The target is a STAS-like domain-containing protein from Burkholderiales, and the sequence shown may be a single domain of it. The site combines a helical face, which has both hydrophobic and acidic side chains, with several neighbouring loops.

Target sequence: MKKLSVATEFSEFPAGRVPDDGPNSGERFREEKLLPLLNGSGDRIEINLDETMGYGSSFLEEAFAGLLRNNGKTERELRDRLVFVDSRIIYELMIWDYIAEEQARAR

The starting design is a helical minibinder of 80 residues: MEFIIRMLKEMIEFLIKFFKKMGVSSEKIKRFVEKLEKILEKFSERADKAKNKEELKKLLKEIDEKIVELLEEIEEDEEQ

This is the structural model for those sequences.
């Protein structure tokens, strides 16, 4: 299983939707960290959400729902591939809710 | 400081909309929001007294734990 820590491999302050919003945007995280792992082997990916100082809502929406919008992924694919570590519980909930809403729009 | 508080407010706004979508009663949502507002007030008071980043991280961990407890409380009430 491949592993990715947002706090140590990207930022303790993930916020903003696109690069114009700042250096730690959701689009940048998606393109630079998530996609390379998803486009590699079919291994499951553990994403550790702990140790950041929080998450911007637009960051999470762009980083994860953007996979469906911009990169052809589906909710089923992401549920089969992504495992979250989230001691705060809420951020994983936000991510899956954003993904589900985007999947519904694609129908 | 402003970053952390803004992230917590965004989280609260999400949760209110999410609970309404899931059919949680307005009364339970109000109790949840009231408890969270008290947690934020205590956070602000303690954050003003925090002297370094390590103290803020410990405080944030405490707030995170209280929020998780509230979320579990809401889930238990809905199942009964």
């Amino acid at each position: 299983m491949k592993k990715l820590s947002v706090a140590t491999e990207f930022s303790e302050f993930p916020a903003g939707r696109v690069p114009d919003d700042g250096p730690n945007s959701g689009e940048r995280f998606r393109e630079e960290k998530l996609l390379p792992l998803l486009n590699g082997s079919g291994d499951r990916i553990e994403i550790n959400l702990d140790e950041t100082m929080g998450y911007g809502s637009s960051f999470l929406e762009e980083a994860f729902a953007g996979l469906l919008r911009n990169n052809g992924k589906t909710e089923r694919e992401l549920r089969d591939r992504l495992v979250f570590v989230d001691s705060r519980i809420i951020y994983e909930l936000m991510i899956w809710d954003y993904i589900a809403e985007e999947q519904a729009r694609a129908r | 400081m402003e970053f952390i508080i803004r992230m917590l407010k965004e989280m609260i706004e999400f949760l209110i909309k999410f609970f309404k979508k899931m059919g949680v009663s307005s009364e339970k949502i109000k109790r949840f929001v009231e408890k969270l507002e008290k947690i934020l007030e205590k956070f602000s008071e303690r954050a003003d007294k925090a002297k370094n980043k390590e103290e803020l991280k410990k405080l944030l961990k405490e707030i995170d734990e209280k929020i998780v407890e509230l979320l579990e409380e809401i889930e238990e009430d809905e199942e009964q």

The binder meets the target with its first and third helices. Each design below adds mutations to the best one so far, called the incumbent. All structures and binding effects here are predicted by computation, and none is measured in a laboratory.

## Design 1

The binder's mutations are methionine 7 to leucine, phenylalanine 14 to methionine and glutamate 72 to lysine. Met7 lies along target Gly54, Tyr55 and Gly56, Phe14 rests on target Ile90, Leu93, Met94 and Asp97, and Glu72 makes no lasting contact.

The predictions suggest much poorer binding. No reliable bound arrangement emerges, so any explanation is tentative, but a flexible methionine may be a poor substitute for a broad, rigid ring.

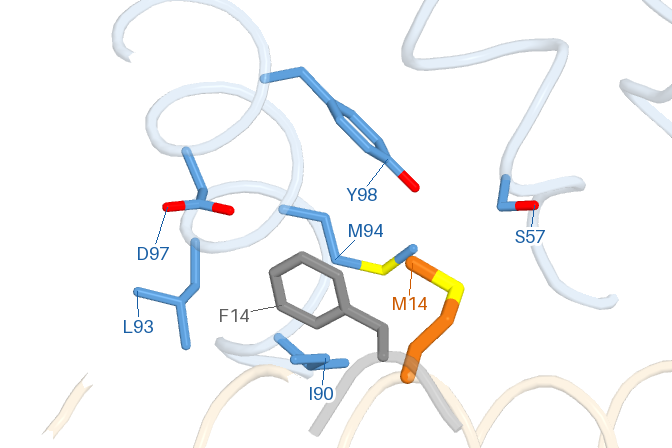
Phenylalanine 14 to methionine, overlaid on the earlier pose, with the old side chain gray, the new one orange, and target residues including Ile90, Met94 and Asp97 blue. Here and below, any dashes link polar atoms that lie close in one sampled model; only those that persist from model to model count as bonds in the text.

## Design 2

This design changes methionine 7 to alanine, methionine 11 to isoleucine and lysine 57 to arginine. Met7 lies on the target's Gly54 loop, Met11 touches target Ile90, and Lys57 pairs with target Glu12 while leaning on Met53.

The variant is a stronger predicted binder and becomes the incumbent. Ala7 only grazes the target, Ile11 adds target Tyr91, and Arg57 keeps the old contacts while gaining a salt bridge to target Glu51 and a hydrogen bond to its backbone. Both the added packing and arginine's extra hydrogen-bond donors may help.

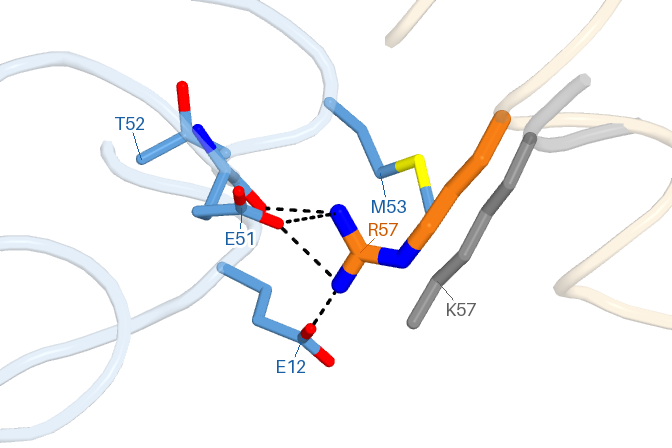
Lysine 57 to arginine, beside target Glu12, Glu51 and Met53.

## Design 3

Next come isoleucine 11 to valine, phenylalanine 14 to tyrosine and lysine 53 to tryptophan. Ile11 touches target Ile90 and Tyr91, Phe14 covers the helical face, and Lys53 meets target Glu12 and Met53.

Modelled binding is far weaker, and the binder cannot be placed with confidence. Valine may leave a gap, and tyrosine may push a hydroxyl into hydrophobic surroundings.

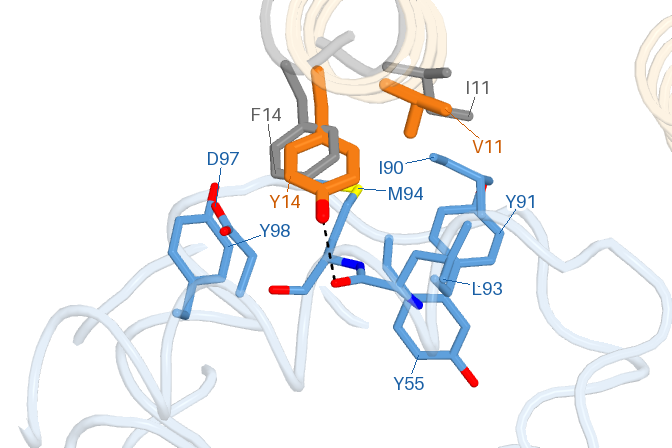
Phenylalanine 14 to tyrosine and isoleucine 11 to valine, near target Ile90, Tyr91 and Met94.

## Design 4

The mutations are phenylalanine 3 to arginine, phenylalanine 14 to threonine and lysine 21 to tryptophan. Phe3 nestles among target Phe13, Pro14, Ala15, Met53 and Gly54. Phe14 sits on the helical face, where Lys21 forms salt bridges with target Asp97 and Glu101.

Together they appear to impair predicted binding severely, leaving no trustworthy complex. Replacing two rings and a charge probably loosens the first helix along its length.

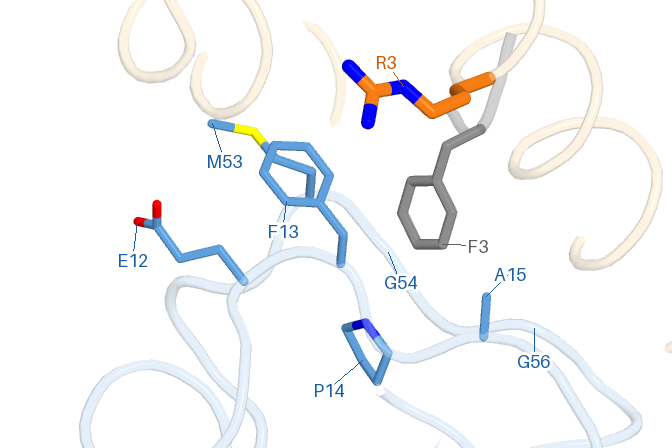
Phenylalanine 3 to arginine, overlaid on the earlier pose near target Phe13, Pro14, Ala15 and Met53.

## Design 5

Here the changes are methionine 1 to serine, lysine 17 to arginine and glutamate 75 to leucine. None of the old residues touches the target consistently.

Computed binding improves over the incumbent, and all three are carried forward. The new residues make no lasting contact either, and binder Asp64 loses a salt bridge to target Arg88. The contacts do not explain the gain.

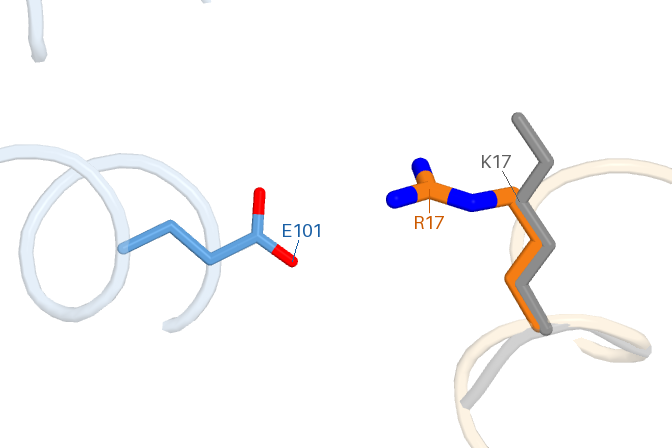
Lysine 17 to arginine, shown with target Glu101.

## Design 6

This design combines alanine 7 to tyrosine, phenylalanine 18 to tyrosine and aspartate 64 to proline. Ala7 sits against target Gly54, Phe18 against target Leu93 and Asp97, and Asp64 against target Arg88.

Modelling suggests far poorer binding and gives no dependable pose. Tyrosine may be too bulky at position 7, and proline, lacking a backbone amide hydrogen, may disrupt the third helix.

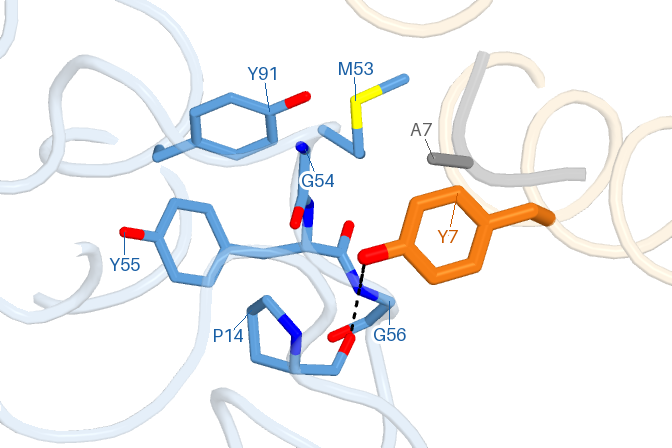
Alanine 7 to tyrosine, near target Gly54, Tyr55, Gly56 and Tyr91.

## Design 7

The mutations are phenylalanine 14 to tyrosine, phenylalanine 18 to histidine and aspartate 64 to alanine. Both rings lie on the target's helical face, sharing its Leu93 and Asp97, while Asp64 touches target Arg88.

This variant is predicted to be a much weaker binder, and its placement is uncertain. Making both rings more polar plausibly raises the cost of burying them.

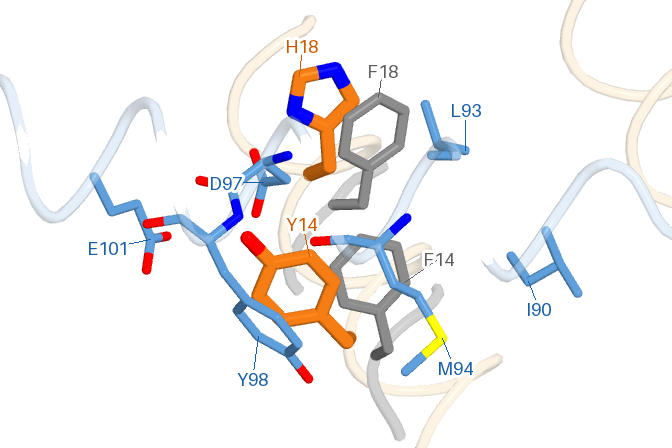
Phenylalanine 14 to tyrosine and phenylalanine 18 to histidine, overlaid on the earlier pose near target Leu93, Met94 and Asp97.

## Design 8

Next are phenylalanine 14 to histidine, leucine 71 to alanine and glutamate 72 to lysine. Phe14 contacts target Ile90, Leu93, Met94, Asp97 and Tyr98. Leu71 also meets target Ile90, and Glu72 brushes target Ile89.

Expected binding is far weaker. His14 hydrogen-bonds to target Asp97 but leaves Ile90 and Leu93, while Ala71 and Lys72 make no lasting contact. Binder Lys21 also loses its bridge to target Asp97. New polar contacts, including a restored bridge from binder Asp64 to target Arg88, apparently cannot repay the lost packing.

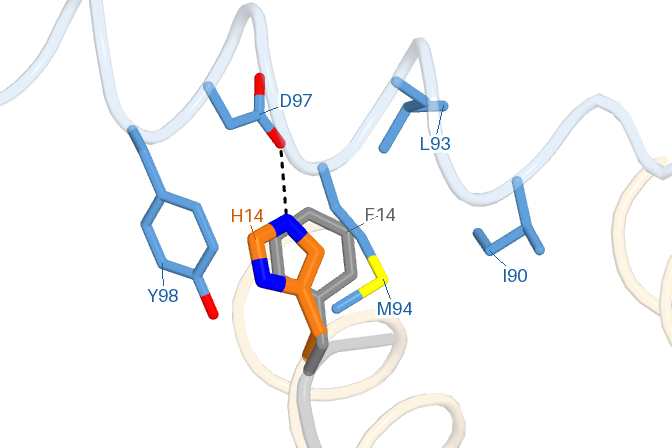
Phenylalanine 14 to histidine, among target Ile90, Leu93, Met94, Asp97 and Tyr98.

## Design 9

This design changes isoleucine 4 to threonine, glutamate 10 to arginine and phenylalanine 14 to methionine. Ile4 touches target Met53, Glu10 hydrogen-bonds to the backbone of target Ser57, and Phe14 covers the helical face.

The set appears to weaken predicted binding greatly, with no credible complex to inspect. Arginine cannot replace glutamate as a hydrogen-bond acceptor, and the other two mutations probably reduce hydrophobic contact.

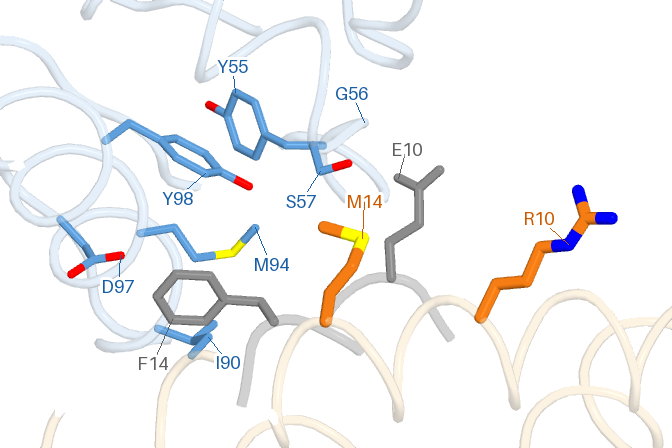
Phenylalanine 14 to methionine and glutamate 10 to arginine, overlaid on the earlier pose near target Ser57, Ile90 and Met94.

## Design 10

The mutations are arginine 17 to lysine, lysine 53 to asparagine and leucine 60 to tyrosine. Arg17 has no regular target partner, Lys53 pairs with target Glu12, and both Lys53 and Leu60 touch target Met53.

Computed binding deteriorates sharply against the incumbent. Asn53 loses contact and Tyr60 stays on target Met53, while binder Phe3 comes away from target Phe13, Pro14 and Met53. The larger residue at position 60 may prop that end of the interface open.

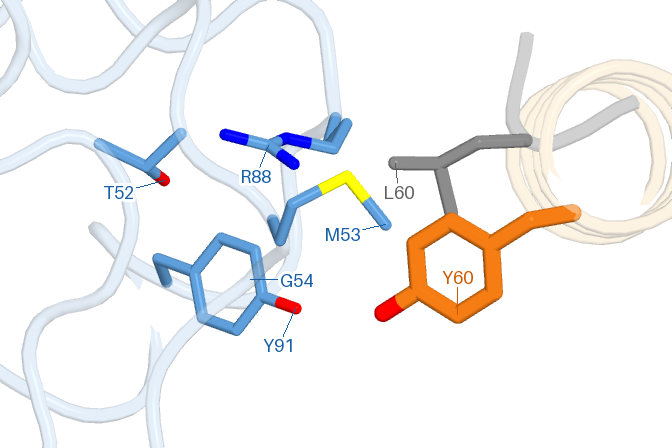
Leucine 60 to tyrosine, near target Met53, Gly54 and Arg88.

## Design 11

Here the changes are glutamate 10 to lysine, leucine 60 to phenylalanine and aspartate 64 to serine. The old residues contact target Ser57, Met53 and Arg88, respectively.

The calculation suggests much poorer binding and yields no convincing pose. Losing the acceptor at position 10 and crowding position 60 are both plausible causes, although neither is tested alone.

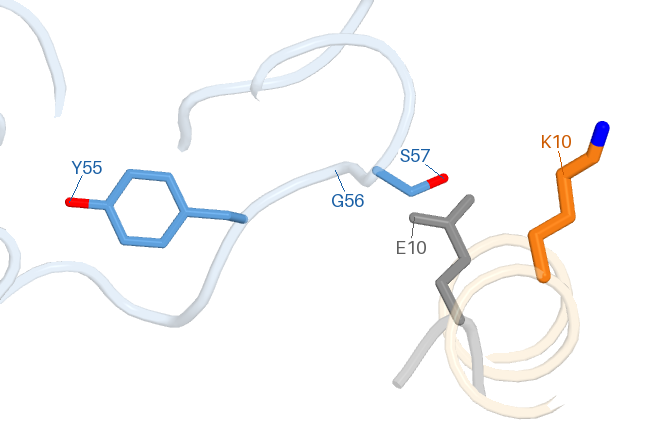
Glutamate 10 to lysine, overlaid on the earlier pose beside target Tyr55, Gly56 and Ser57.

## Design 12

This design combines phenylalanine 14 to tryptophan, lysine 38 to asparagine and lysine 49 to asparagine. Phe14 lies on the helical face, whereas the two lysines, in the binder's second helix, do not engage the target.

The variant is a weaker predicted binder. Trp14 keeps most of the packing and hydrogen-bonds to target Asp97, but loses target Tyr98, and binder Phe18 leaves target Leu93. The larger ring seems to fit at its neighbour's expense.

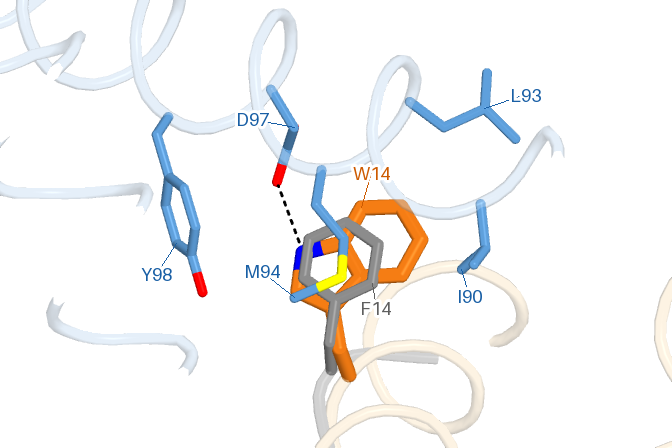
Phenylalanine 14 to tryptophan, among target Ile90, Leu93, Met94, Asp97 and Tyr98.

## Design 13

The mutations are glutamate 45 to aspartate, leucine 60 to alanine and isoleucine 63 to valine. Of the old residues, only Leu60 has a regular partner, target Met53.

Predicted binding is stronger, making this the incumbent. Ala60 just skims target Met53, and Asp45 and Val63 stay out of the interface. Binder Lys53 loses its contacts, and binder Arg57 its hydrogen bond to target Glu51. These losses do not explain the gain, though a small residue at position 60 may ease the fit.

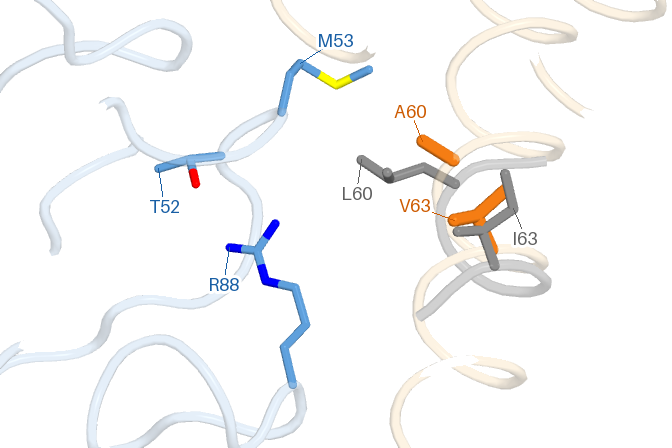
Leucine 60 to alanine and isoleucine 63 to valine, with target Thr52, Met53 and Arg88.

## Design 14

Next come lysine 21 to arginine, leucine 56 to alanine and lysine 61 to isoleucine. Lys21 bridges target Asp97 and Glu101, Leu56 grazes target Met53, and Lys61 has no lasting contact.

These appear to impair modelled binding badly. Arg21 pairs only with target Asp97 and Ala56 loses contact, although binder Lys53 regains target Glu12. Arginine keeps the charge, but its shape may suit this acidic pair less well.

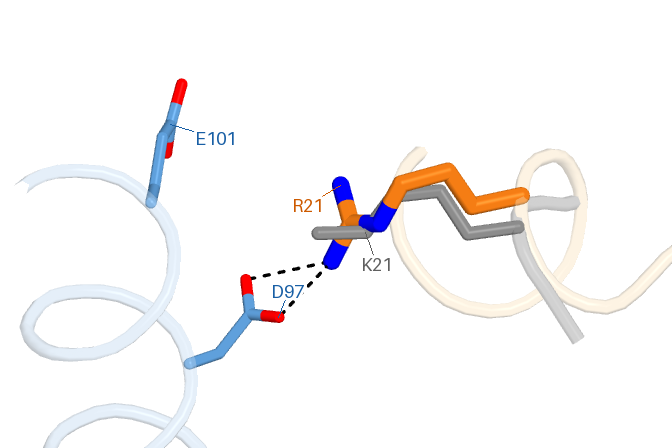
Lysine 21 to arginine, beside target Asp97 and Glu101.

## Design 15

This design changes phenylalanine 3 to valine, lysine 21 to arginine and leucine 71 to methionine. Phe3 sits between the target's Pro14 and Met53 loops, Lys21 bridges the acidic pair, and Leu71 touches target Ile90.

Computed binding falls far below the incumbent's, with no well-defined complex. Valine is probably too short to span both loops, and the other mutations may add to the loss.

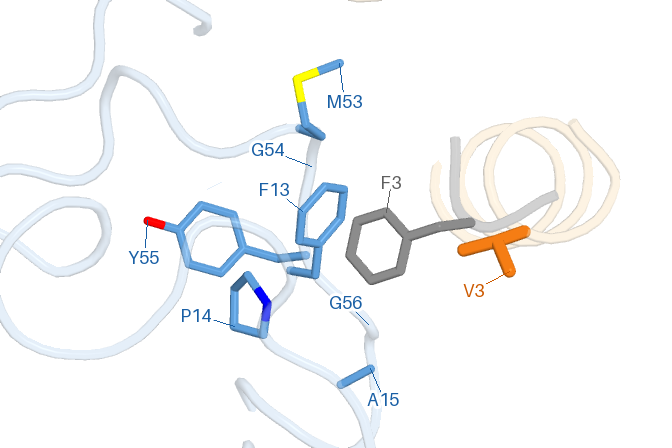
Phenylalanine 3 to valine, overlaid on the earlier pose near target Phe13, Pro14, Ala15 and Met53.

## Design 16

The mutations are isoleucine 11 to leucine, phenylalanine 14 to tyrosine and leucine 71 to methionine. All three old residues touch target Ile90.

The predictions point to far poorer binding and leave the pose unresolved. Each change looks conservative, but together they may spoil a closely fitted hydrophobic cluster.

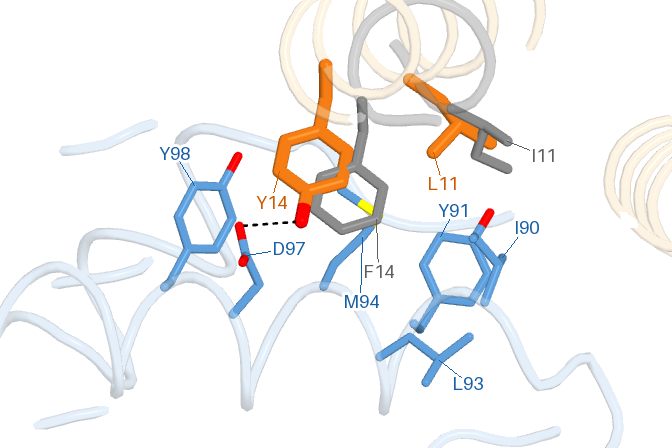
Phenylalanine 14 to tyrosine and isoleucine 11 to leucine, near target Ile90, Tyr91 and Met94.

## Design 17

Here the changes are leucine 15 to valine, isoleucine 39 to valine and glutamate 79 to alanine. Leu15 rests on target Ile90, and the other two lie outside the interface.

This variant is predicted to be a stronger binder and replaces the incumbent. Val15 touches target Ile90 only lightly, and Val39 and Ala79 add no contact. The contacts offer no clear reason for the improvement.

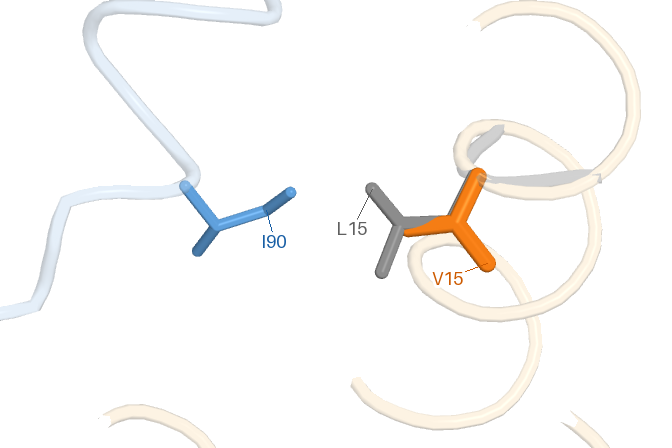
Leucine 15 to valine, beside target Ile90.

## Design 18

This design combines lysine 21 to arginine, isoleucine 74 to valine and aspartate 77 to glutamate. Only Lys21 engages the target, at its Asp97 and Glu101.

Modelled binding is much weaker. Arg21 again reaches only target Asp97, and binder Phe18 loses contact with that residue. As the only interface mutation, arginine is the likeliest cause, though indirect effects of the others remain possible.

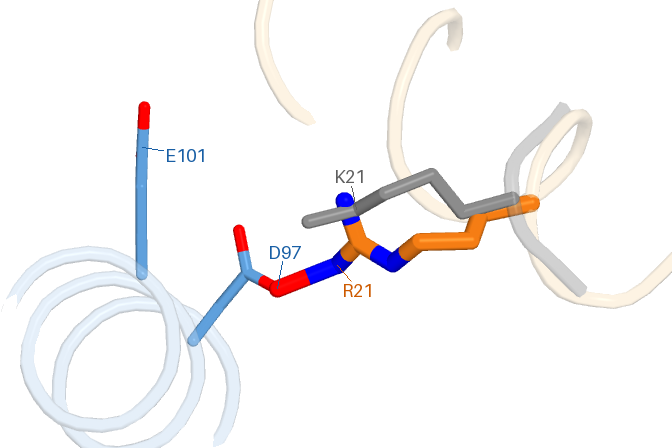
Lysine 21 to arginine, with target Asp97 and Glu101.

## Design 19

The mutations are lysine 21 to arginine, alanine 47 to isoleucine and aspartate 64 to glutamate. Lys21 bridges the acidic pair, Ala47 makes no lasting contact, and Asp64 now forms a salt bridge with target Arg88.

Together they appear to reduce predicted binding greatly. This time Arg21 keeps both bridges, and Glu64 retains target Arg88 while adding a hydrogen bond to target Tyr91. However, binder Phe14 leaves target Ile90 and Leu93, and binder Glu10 no longer packs against target Ser57. The longer charged residues may make their contacts by shifting the binder away from its best packing.

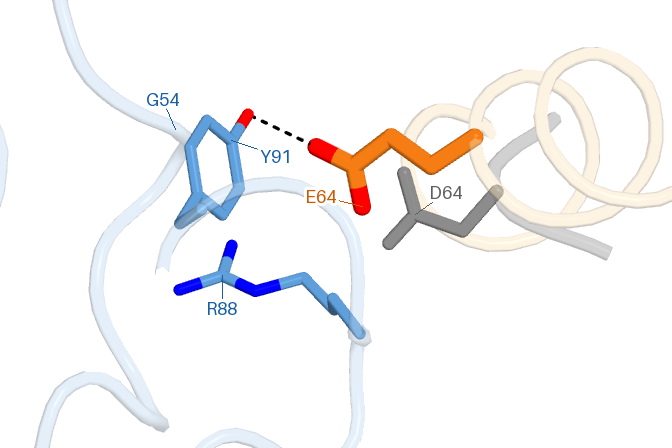
Aspartate 64 to glutamate, with the old binder overlaid on the new pose near target Gly54, Arg88 and Tyr91.

## The resulting binder

Design 17 is the best overall, with a confidently modelled interface and far better predicted binding than the start. It carries the mutations of designs 2, 5, 13 and 17.

Its sequence is: SEFIIRALKEIIEFVIRFFKKMGVSSEKIKRFVEKLEKVLEKFSDRADKAKNKEELRKLAKEVDEKIVELLEEILEDEAQ

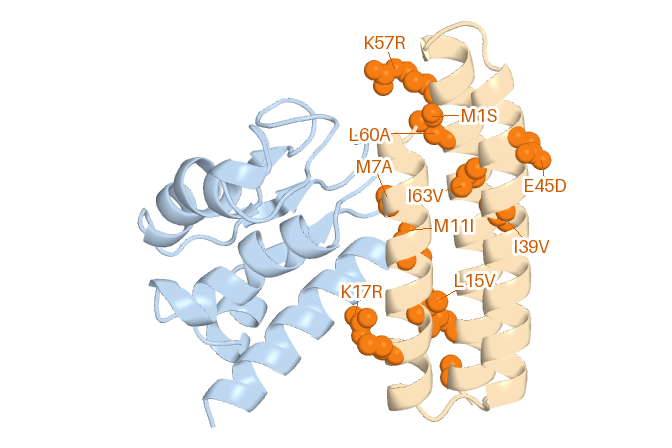
The final complex, with the target pale blue, the binder pale orange and side chains that differ from the start as orange spheres.

## What the target wants

The predictions favor a hydrophobic stripe on the binder's first helix. Phe3 and Ile4 meet the target's loops around Met53, Ile11 meets target Ile90 and Tyr91, and Phe14 and Phe18 cover the helical face. From the third helix, Val68, Leu71 and Glu72 lie along target Arg88 to Ile90.

Around this core, they favor a hydrogen-bond acceptor at binder position 10 for target Ser57, lysine at 21 for target Asp97 and Glu101, arginine at 57 for target Glu12, and aspartate at 64 for target Arg88. Smaller residues at binder positions 7, 15 and 60 accompany predicted gains.

Because mutations come in groups, these preferences are inferences. With that caution, the predictions argue against replacing the binder's Phe3, Phe14 or Phe18, even with similar residues, and against rings at 7 or 60, positive charge at 10 and arginine at 21. They also disfavor gaining a hydrogen bond at the cost of packing on the target's helical face.